Interviewer: The target is the putative pre-16S rRNA nuclease of Levilactobacillus brevis: MKLMGLDVGSRTVGVAVSDALGWTAQGVEIIRINEDEEQFGLDRVGELIASHDVQGFVVGLPKNMNNSLGPRAEASKRYGDMLTARFNLPVDFEDERLTTVEAERMLVEQADTSRRKRKQVIDKLAAGLILQNYLDRHGKLTREK

The starting antibody Fv, numbered sequentially along each chain, is: VH: EVQLQQSGPELVQPGASVKISCKTSGYFVLNNIIHWVKQSHGKSLEWIGGIFIKRGRTSYKQSFKDKATLTVDKSSSTAYMELNSLTSEDSAVYYCATGNFAYWGQGTLVTVSA VL: DILLTQSPAILSVSPGERVSFSCRASQSVSAELHWFQQRINGSPRLLIEYASTLKSGIPSRFSGSGSGTDFTLTINSVESEDIADYYCQQDYSVPYTFGSGTKLEIK

Backbone model:
């Protein structure tokens, strides 16, 4: 039911969780990590799994513009393998190229947001947008009796 | 910043209907749920239901399914709650809230006269 | 439905005192429990989300703790502006529910 969205970078992991209805994603935390020193923040992810009752992951996949997998996409896939090994929960991936375009379109439509503020919001909510796009494509969860 | 502006107070007769508006502004309005909350005088808060702005999807507390109807007009970023068949028990302040309850409207007083 | 029981109904304390508000859930809500302040004639104001995370702009004298079924909101040193009603709320499962509230009074 509840999913965790992850924006995996070399120095940070952005974390989002879905709501109880399965309709929206909200960013909850940015975890500081150090990929070069193999500090991946998995203990903190585990704490967030417990506090939000997470049952699965959606990891952003930053493909190159030509649809190939660069070093960051391979690092994200490796992070997904660590999540499976550590937590034994399902992991799925979401193409990040579409999240940026969608976020910019939505923020422009909101008229009240300056260009500088839009960039700051996008950077702070990247995990949320990854998870939101996943919910929009895959999740059709109806809260019916 | 996200702001919610609700329509003004309503004085209505029993049996009538009322439609309360909640106009939203700020970023991420489309990817939010607008929640509606009832607060009778001197009492706690009661969740009525919510509507996902982007898709118009609704969820209601069971006791409100036949009382409240939630709608949204995406072009104006305005959510609505219609309350039907009003009785004195419906007299309350009604709030809209969004951003996982981080942002609240100012409330709309509905008074159902005897 | 998950019932949230707040106790006591009224807390009456002197300025500068430490005060704690209790919220008990009828079943586990994990850490999906949030705290709100409502001053007279005001809208609810989110203080603490996810049991213990202080919202931006909320004074550091407020804190929250707990998980599962037992939760506590604490004001370290009460100030006159803290006179309000306090509510807990869960969004772990639908329908979302609020506690009965605790009124804070200053002697």
């Amino acid at each position: 039911m509840k999913l965790m969205g992850l924006d995996v970078g070399s120095r940070t992991v952005g974390v989002a969780v879905s709501d109880a209805l399965g309709w929206t994603a909200q960013g909850v935390e940015i975890i500081r990590i150090n990929e070069d020193e193999e500090q991946f923040g998995l203990d903190r992810v585990g704490e967030l799994i417990a506090s939000h009752d997470v049952q699965g992951f959606v990891v952003g996949l930053p493909k190159n513009m030509n649809n190939s997998l660069g070093p960051r996409a391979e690092a994200s896939k490796r992070y997904g393998d660590m999540l499976t090994a550590r937590f034994n929960l399902p992991v799925d991936f979401e193409d990040e190229r579409l999240t940026t375009v969608e976020a910019e379109r939505m923020l422009v439509e909101q008229a009240d947001t300056s260009r500088r503020k839009r960039k700051q919001v996008i950077d702070k909510l990247a995990a949320g947008l990854i998870l939101q796009n996943y919910l929009d494509r895959h999740g059709k969860l109806t809260r019916e009796k | 910043e996200v702001q919610l502006q609700q329509s003004g107070p309503e004085l209505v007769q029993p049996g009538a209907s009322v439609k309360i508006s909640c106009k939203t502004s700020g970023y991420f309005v489309l990817n939010n749920i607008i929640h509606w909350v009832k607060q009778s005088h001197g009492k706690s808060l009661e969740w009525i239901g919510g509507i996902f702005i982007k898709r118009g999807r609704t969820s209601y507390k069971q006791s409100f399914k036949d009382k409240a109807t939630l709608t949204v007009d995406k072009s104006s970023s305005t959510a609505y709650m219609e309350l039907n068949s009003l009785t004195s028990e419906d007299s309350a302040v009604y709030y809209c809230a969004t951003g996982n309850f981080a942002y609240w409207g100012q409330g709309t007083l509905v008074t159902v006269s005897a | 439905d998950i019932l949230l029981t707040q106790s006591p109904a009224i807390l009456s304390v002197s300025p500068g005192e430490r005060v704690s508000f209790s919220c008990r859930a009828s079943q586990s809500v994990s850490a999906e429990l949030h705290w709100f302040q409502q001053r007279i004639n005001g809208s609810p104001r989110l203080l603490i989300e996810y049991a213990s995370t202080l919202k931006s702009g909320i004074p550091s004298r407020f804190s929250g703790s707990g998980s599962g079924t037992d939760f506590t909101l604490t004001i370290n040193s009460v100030e006159s502006e803290d006179i309000a009603d306090y509510y807990c709320q869960q969004d772990y499962s639908v329908p979302y529910t609020f506690g009965s509230g605790t009124k804070l009074e200053i002697k």

Designer: All structures and binding changes here are computed predictions, not measurements.

Interviewer: Heavy-chain R57, in CDR-H2, lies against target W23. Does R57Y impair binding?

Designer: No, predicted binding improves, and this becomes the baseline. The tyrosine contacts target W23 and R143, though heavy-chain R55 loses its salt bridge to target D136. A neutral ring probably suits that tryptophan and arginine better than a positive charge does.

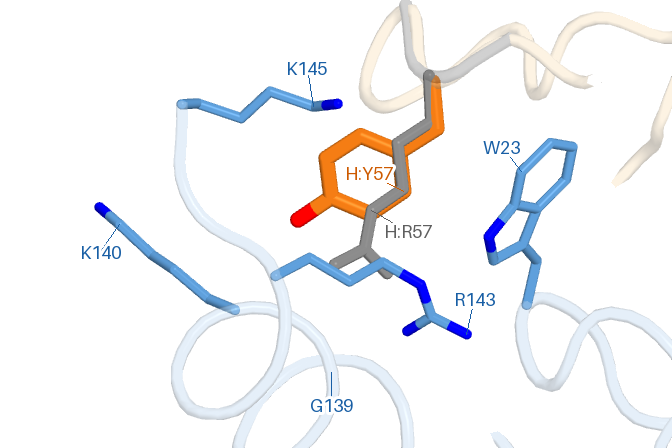
Heavy-chain R57Y near target W23 and R143, with the old binder overlaid on the new pose (old side chain gray, new orange, target blue). Only one of the repeated predictions is pictured each time, with dashes for its possible hydrogen bonds; the description keeps to bonds found in a majority of the models.

Interviewer: Heavy-chain F52 contacts target W23 and T24, heavy-chain S59 also meets W23, and light-chain S30 hydrogen-bonds to target A50's backbone. Would you expect heavy-chain F52L/S59P with light-chain S30T to loosen the hold?

Designer: Yes, the predicted hold loosens greatly. No reliable pose emerges, but losing the ring or straining the backbone with proline could be responsible.

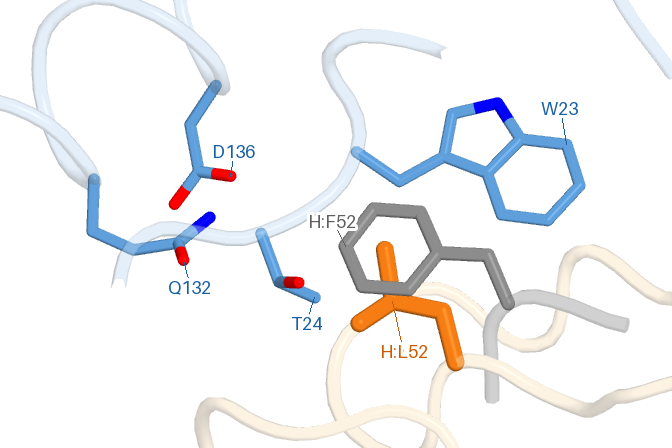
Heavy-chain F52L beside target W23 and T24.

Interviewer: Heavy-chain Y27 grazes the target around Q110, and heavy-chain F52 meets target W23 and T24. Light-chain E32 salt-bridges target K2, while light-chain D91 brushes target A20. Characterise the effect of heavy-chain Y27F/F52Y with light-chain E32T/D91F.

Designer: Favourable: modelled binding improves, and all four carry forward. Heavy-chain F27 rests on target Q110, while heavy-chain Y52 keeps its packing and hydrogen-bonds to target Q132 and D136. Both new light-chain residues make only glancing contact. The added hydroxyl may outweigh the lost salt bridge, but no mutation is isolated.

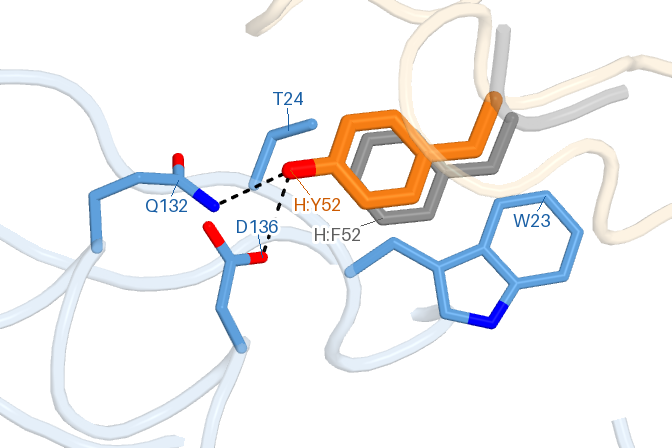
Heavy-chain F52Y among target W23, T24, Q132 and D136.

Interviewer: On the heavy chain, F28 contacts target M106 and L125, R55 bonds to target D136's backbone, and Y57 and S59 meet target W23. Does F28M/R55N/Y57I/S59I enhance affinity over the baseline?

Designer: No, predicted affinity is sharply diminished, with no dependable pose. Removing two aromatic rings may cost too much packing.

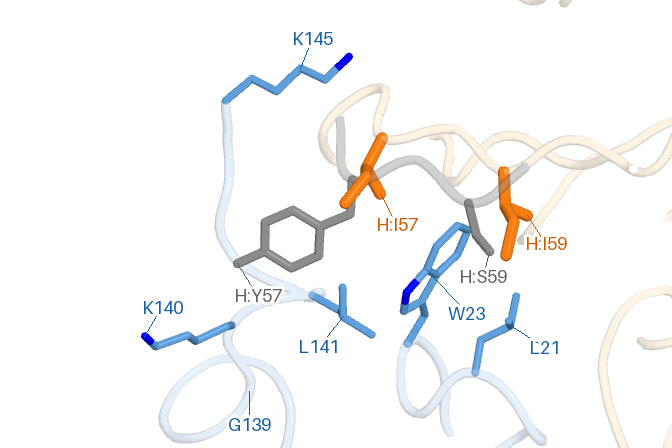
Heavy-chain Y57I/S59I near target L21 and W23.

Interviewer: Heavy-chain G50, in CDR-H2, just reaches target W23. Does G50P impair binding?

Designer: Yes, predicted binding is severely impaired, and the antibody's placement becomes uncertain. Proline may crowd this spot or distort the backbone supporting the loop.

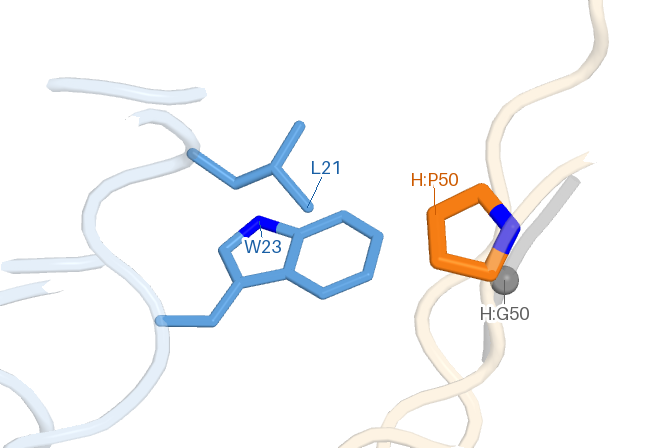
Heavy-chain G50P beside target L21 and W23.

Interviewer: Heavy-chain N31 rests against target Q132, while heavy-chain I51 has no consistent contact. Would N31D/I51V loosen the hold?

Designer: Yes, the modelled hold loosens. The aspartate only skims target T24 and Q132, and the valine still lacks steady contact. A negative charge may be unwelcome near target D136.

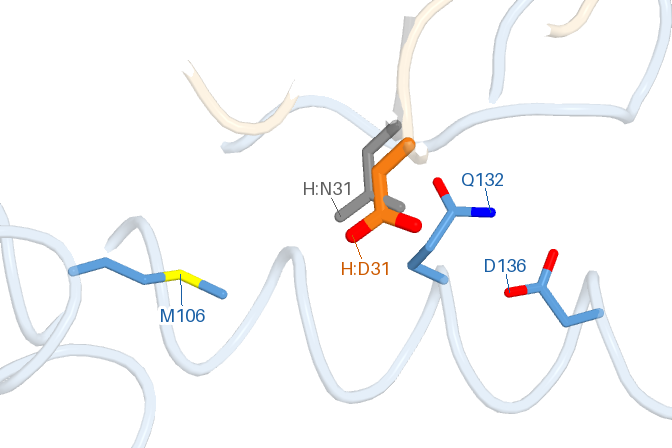
Heavy-chain N31D with target M106, Q132 and D136.

Interviewer: Heavy-chain G99, in CDR-H3, makes no steady contact. Light-chain T32 grazes target K2 and S51, and light-chain Y92 hydrogen-bonds to target K2 and D53. Characterise heavy-chain G99W with light-chain T32E/Y92H.

Designer: Strongly unfavourable: computed binding suffers. The tryptophan presses on target T24 and Q26, and heavy-chain Y52 loses its T24 contact, suggesting crowding. The glutamate salt-bridges target K2 but sits near the like-charged D53, which the histidine touches without a hydrogen bond.

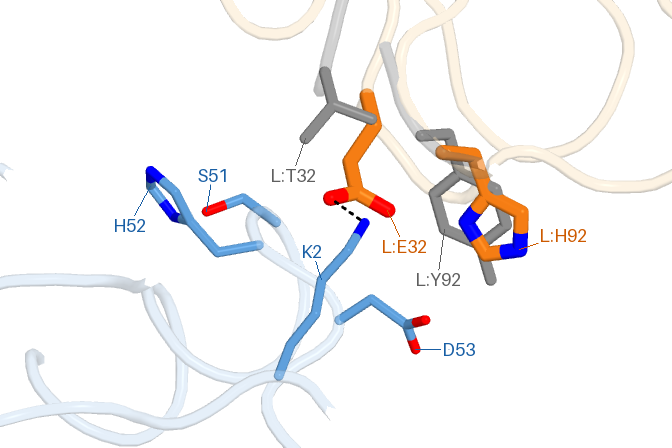
Light-chain T32E/Y92H near target K2, H52 and D53.

Interviewer: Heavy-chain Y57 contacts target W23, light-chain S30 and A31 bond to target S51's backbone, and light-chain F91 brushes target K2 and A20. Does heavy-chain Y57F with light-chain S30A/A31G/F91W enhance affinity?

Designer: No, predicted affinity is comparable, so the baseline stays. The phenylalanine meets target W23 and G139, and the glycine retains the backbone bond, while the alanine and tryptophan touch lightly. The two lost hydroxyls seem dispensable.

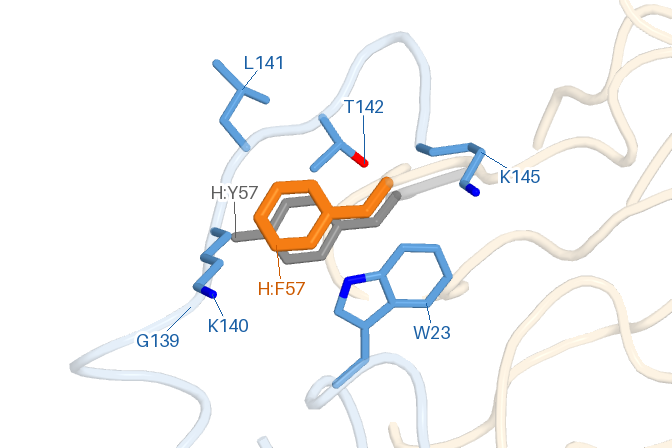
Heavy-chain Y57F beside target W23 and G139.

Interviewer: Heavy-chain G50 skims target W23, while light-chain Y50, in CDR-L2, hydrogen-bonds to target Q26 and leans on target H52. Does heavy-chain G50E with light-chain Y50S impair binding?

Designer: Yes, the predicted loss is large, leaving no trustworthy pose. Burying a charge, removing the ring, or both could explain it.

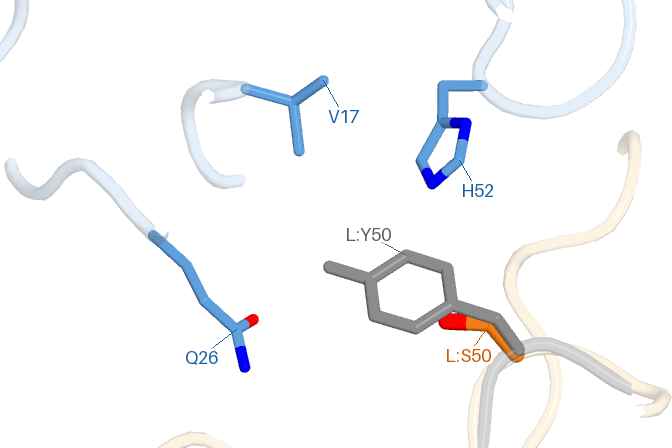
Light-chain Y50S, overlaid on the baseline pose, with target V17, Q26 and H52.

Interviewer: Heavy-chain Y52 engages target W23, T24, Q132 and D136, and light-chain Y96 covers target A20. Would heavy-chain Y52Q with light-chain Y96V loosen the hold?

Designer: Yes, the expected hold is far looser, with no convincing placement. Presumably these smaller side chains cannot replace broad aromatic surfaces.

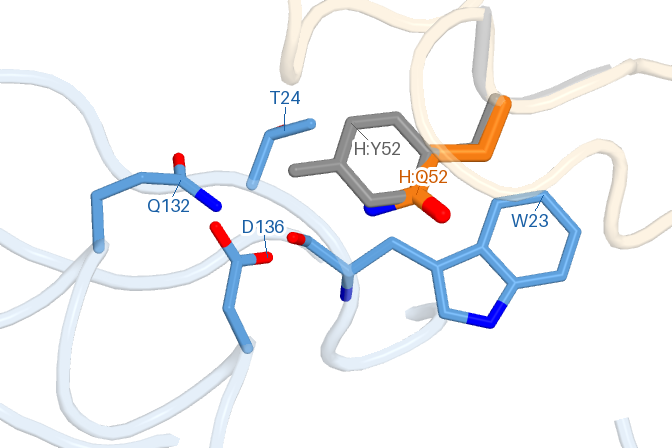
Heavy-chain Y52Q, overlaid on the baseline pose, with target W23, T24, Q132 and D136.

Interviewer: Take those same tyrosines, plus heavy-chain S59, which contacts target L21 and W23. Characterise heavy-chain Y52F/S59G with light-chain Y96F.

Designer: Very unfavourable: predicted binding falls steeply. Both rings still pack, but the hydrogen bonds to target Q132 and D136 vanish, and the glycine hardly reaches W23. Heavy-chain R55 and light-chain A31 also lose their bonds to the target's backbone. Ring packing alone appears insufficient.

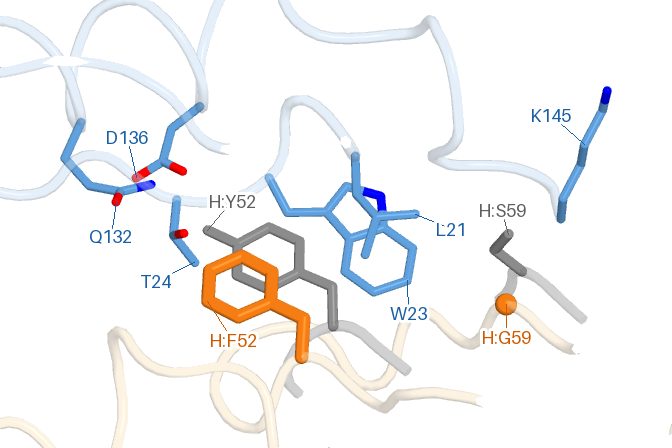
Heavy-chain Y52F/S59G among target L21, W23, Q132 and D136.

Interviewer: Heavy-chain S59 touches target L21 and W23, and light-chain S30 bonds to target S51's backbone. Does heavy-chain S59N with light-chain S30L enhance affinity?

Designer: No, modelled affinity is diminished. The asparagine keeps both contacts, while the leucine trades the hydrogen bond for packing against target S51 and D53. That polar patch may disfavour a bulky hydrophobic group.

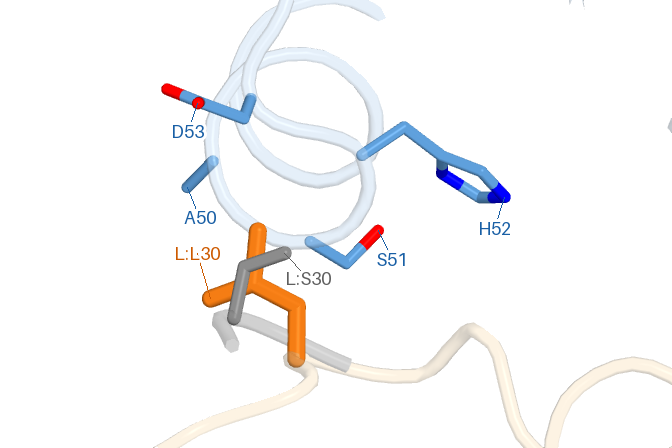
Light-chain S30L near target S51 and D53.

Interviewer: Heavy-chain I33, in CDR-H1, contacts target W23 and T24. Light-chain S30 bonds to target S51, and light-chain Y92 to target K2 and D53. Does heavy-chain I33A with light-chain S30A/Y92H impair binding?

Designer: No, predicted binding improves, making this mutant the baseline. Heavy-chain A33 still meets target W23, light-chain A30 touches only lightly, and light-chain H92 keeps the D53 bond but not the K2 bond. These contacts do not explain the gain.

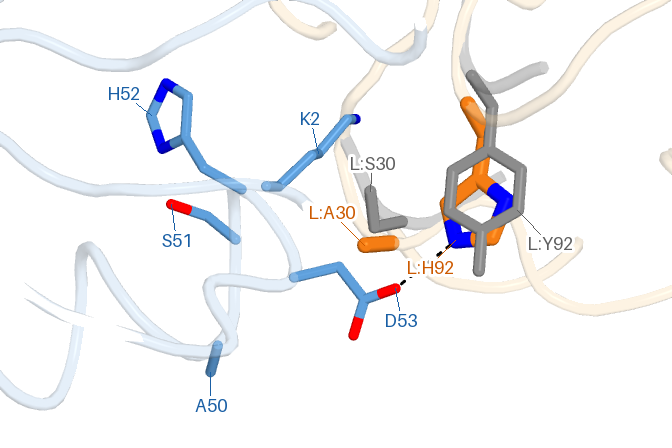
Light-chain S30A/Y92H with target K2, S51 and D53.

Interviewer: Heavy-chain F27 now lies against target E109. Would F27W loosen the hold?

Designer: No, the computed hold is essentially unchanged, and the baseline stands. The tryptophan meets target Q110 instead, while heavy-chain Y57 exchanges contact with target R143 for a hydrogen bond to target H138. A larger ring apparently adds little.

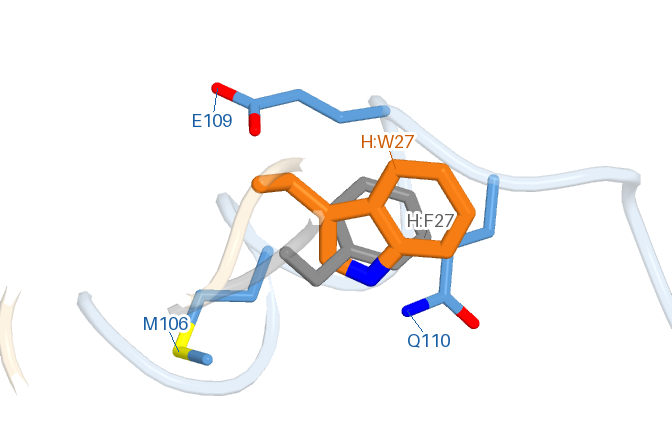
Heavy-chain F27W beside target M106, E109 and Q110.

Interviewer: Light-chain T32 now rests on target H52, and light-chain F91 grazes target K2 and A20. Does T32E/F91P enhance affinity?

Designer: Yes, predicted affinity is enhanced, and both are kept. The glutamate retains the H52 contact and restores the K2 salt bridge, while the proline just brushes A20. Light-chain E49 gains a hydrogen bond to target Q26, and light-chain H92 loses its bond to target D53. Charge pairing plausibly helps, though proline may contribute. With T32E and Y92H each appearing in an improved mutant, heavy-chain G99W looks the likeliest cause of their earlier joint loss.

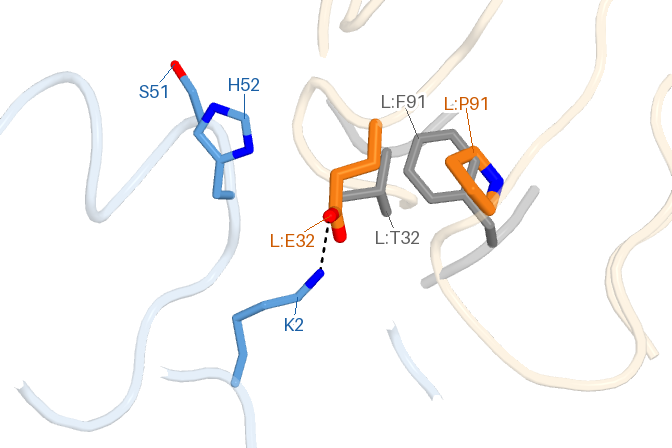
Light-chain T32E/F91P near target K2, S51 and H52.

Interviewer: Which design is best overall?

Designer: That last mutant, predicted to bind far better than the start, with a confidently modelled interface. It carries heavy-chain Y27F/I33A/F52Y/R57Y and light-chain S30A/D91P/Y92H: VH: EVQLQQSGPELVQPGASVKISCKTSGFFVLNNAIHWVKQSHGKSLEWIGGIYIKRGYTSYKQSFKDKATLTVDKSSSTAYMELNSLTSEDSAVYYCATGNFAYWGQGTLVTVSA VL: DILLTQSPAILSVSPGERVSFSCRASQSVAAELHWFQQRINGSPRLLIEYASTLKSGIPSRFSGSGSGTDFTLTINSVESEDIADYYCQQPHSVPYTFGSGTKLEIK

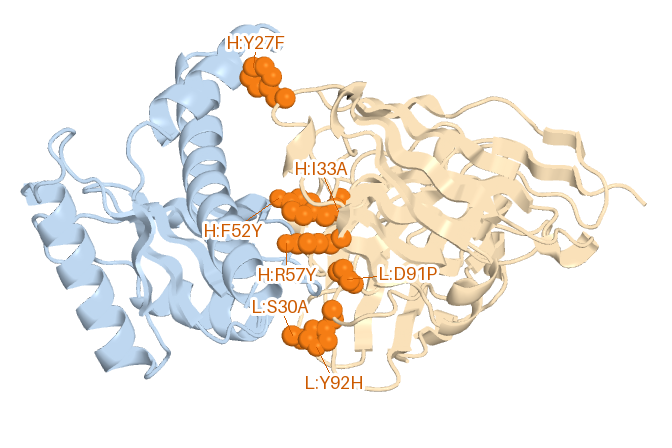
The final complex, with the target pale blue, the binder pale orange and side chains that differ from the start as orange spheres.

Interviewer: What does this target want from a binder?

Designer: The predictions favour aromatic rings around target W23: tyrosine or phenylalanine at heavy-chain 57, and tyrosine at heavy-chain 52, where it also bonds to target Q132 and D136. Small residues suit neighbouring heavy-chain 33, 50 and 59, while rings at heavy-chain 27 and 28 cover target M106.

On the light chain, they favour E32 pairing with target K2, a backbone bond from A31 to target S51, and tyrosines at 50 and 96 against target H52 and A20.

They argue against proline at heavy-chain 50. Less certainly, since those mutations come in groups, they discourage stripping the contact rings, placing acids at heavy-chain 31 or 50, and adding bulk at heavy-chain 99 or light-chain 30.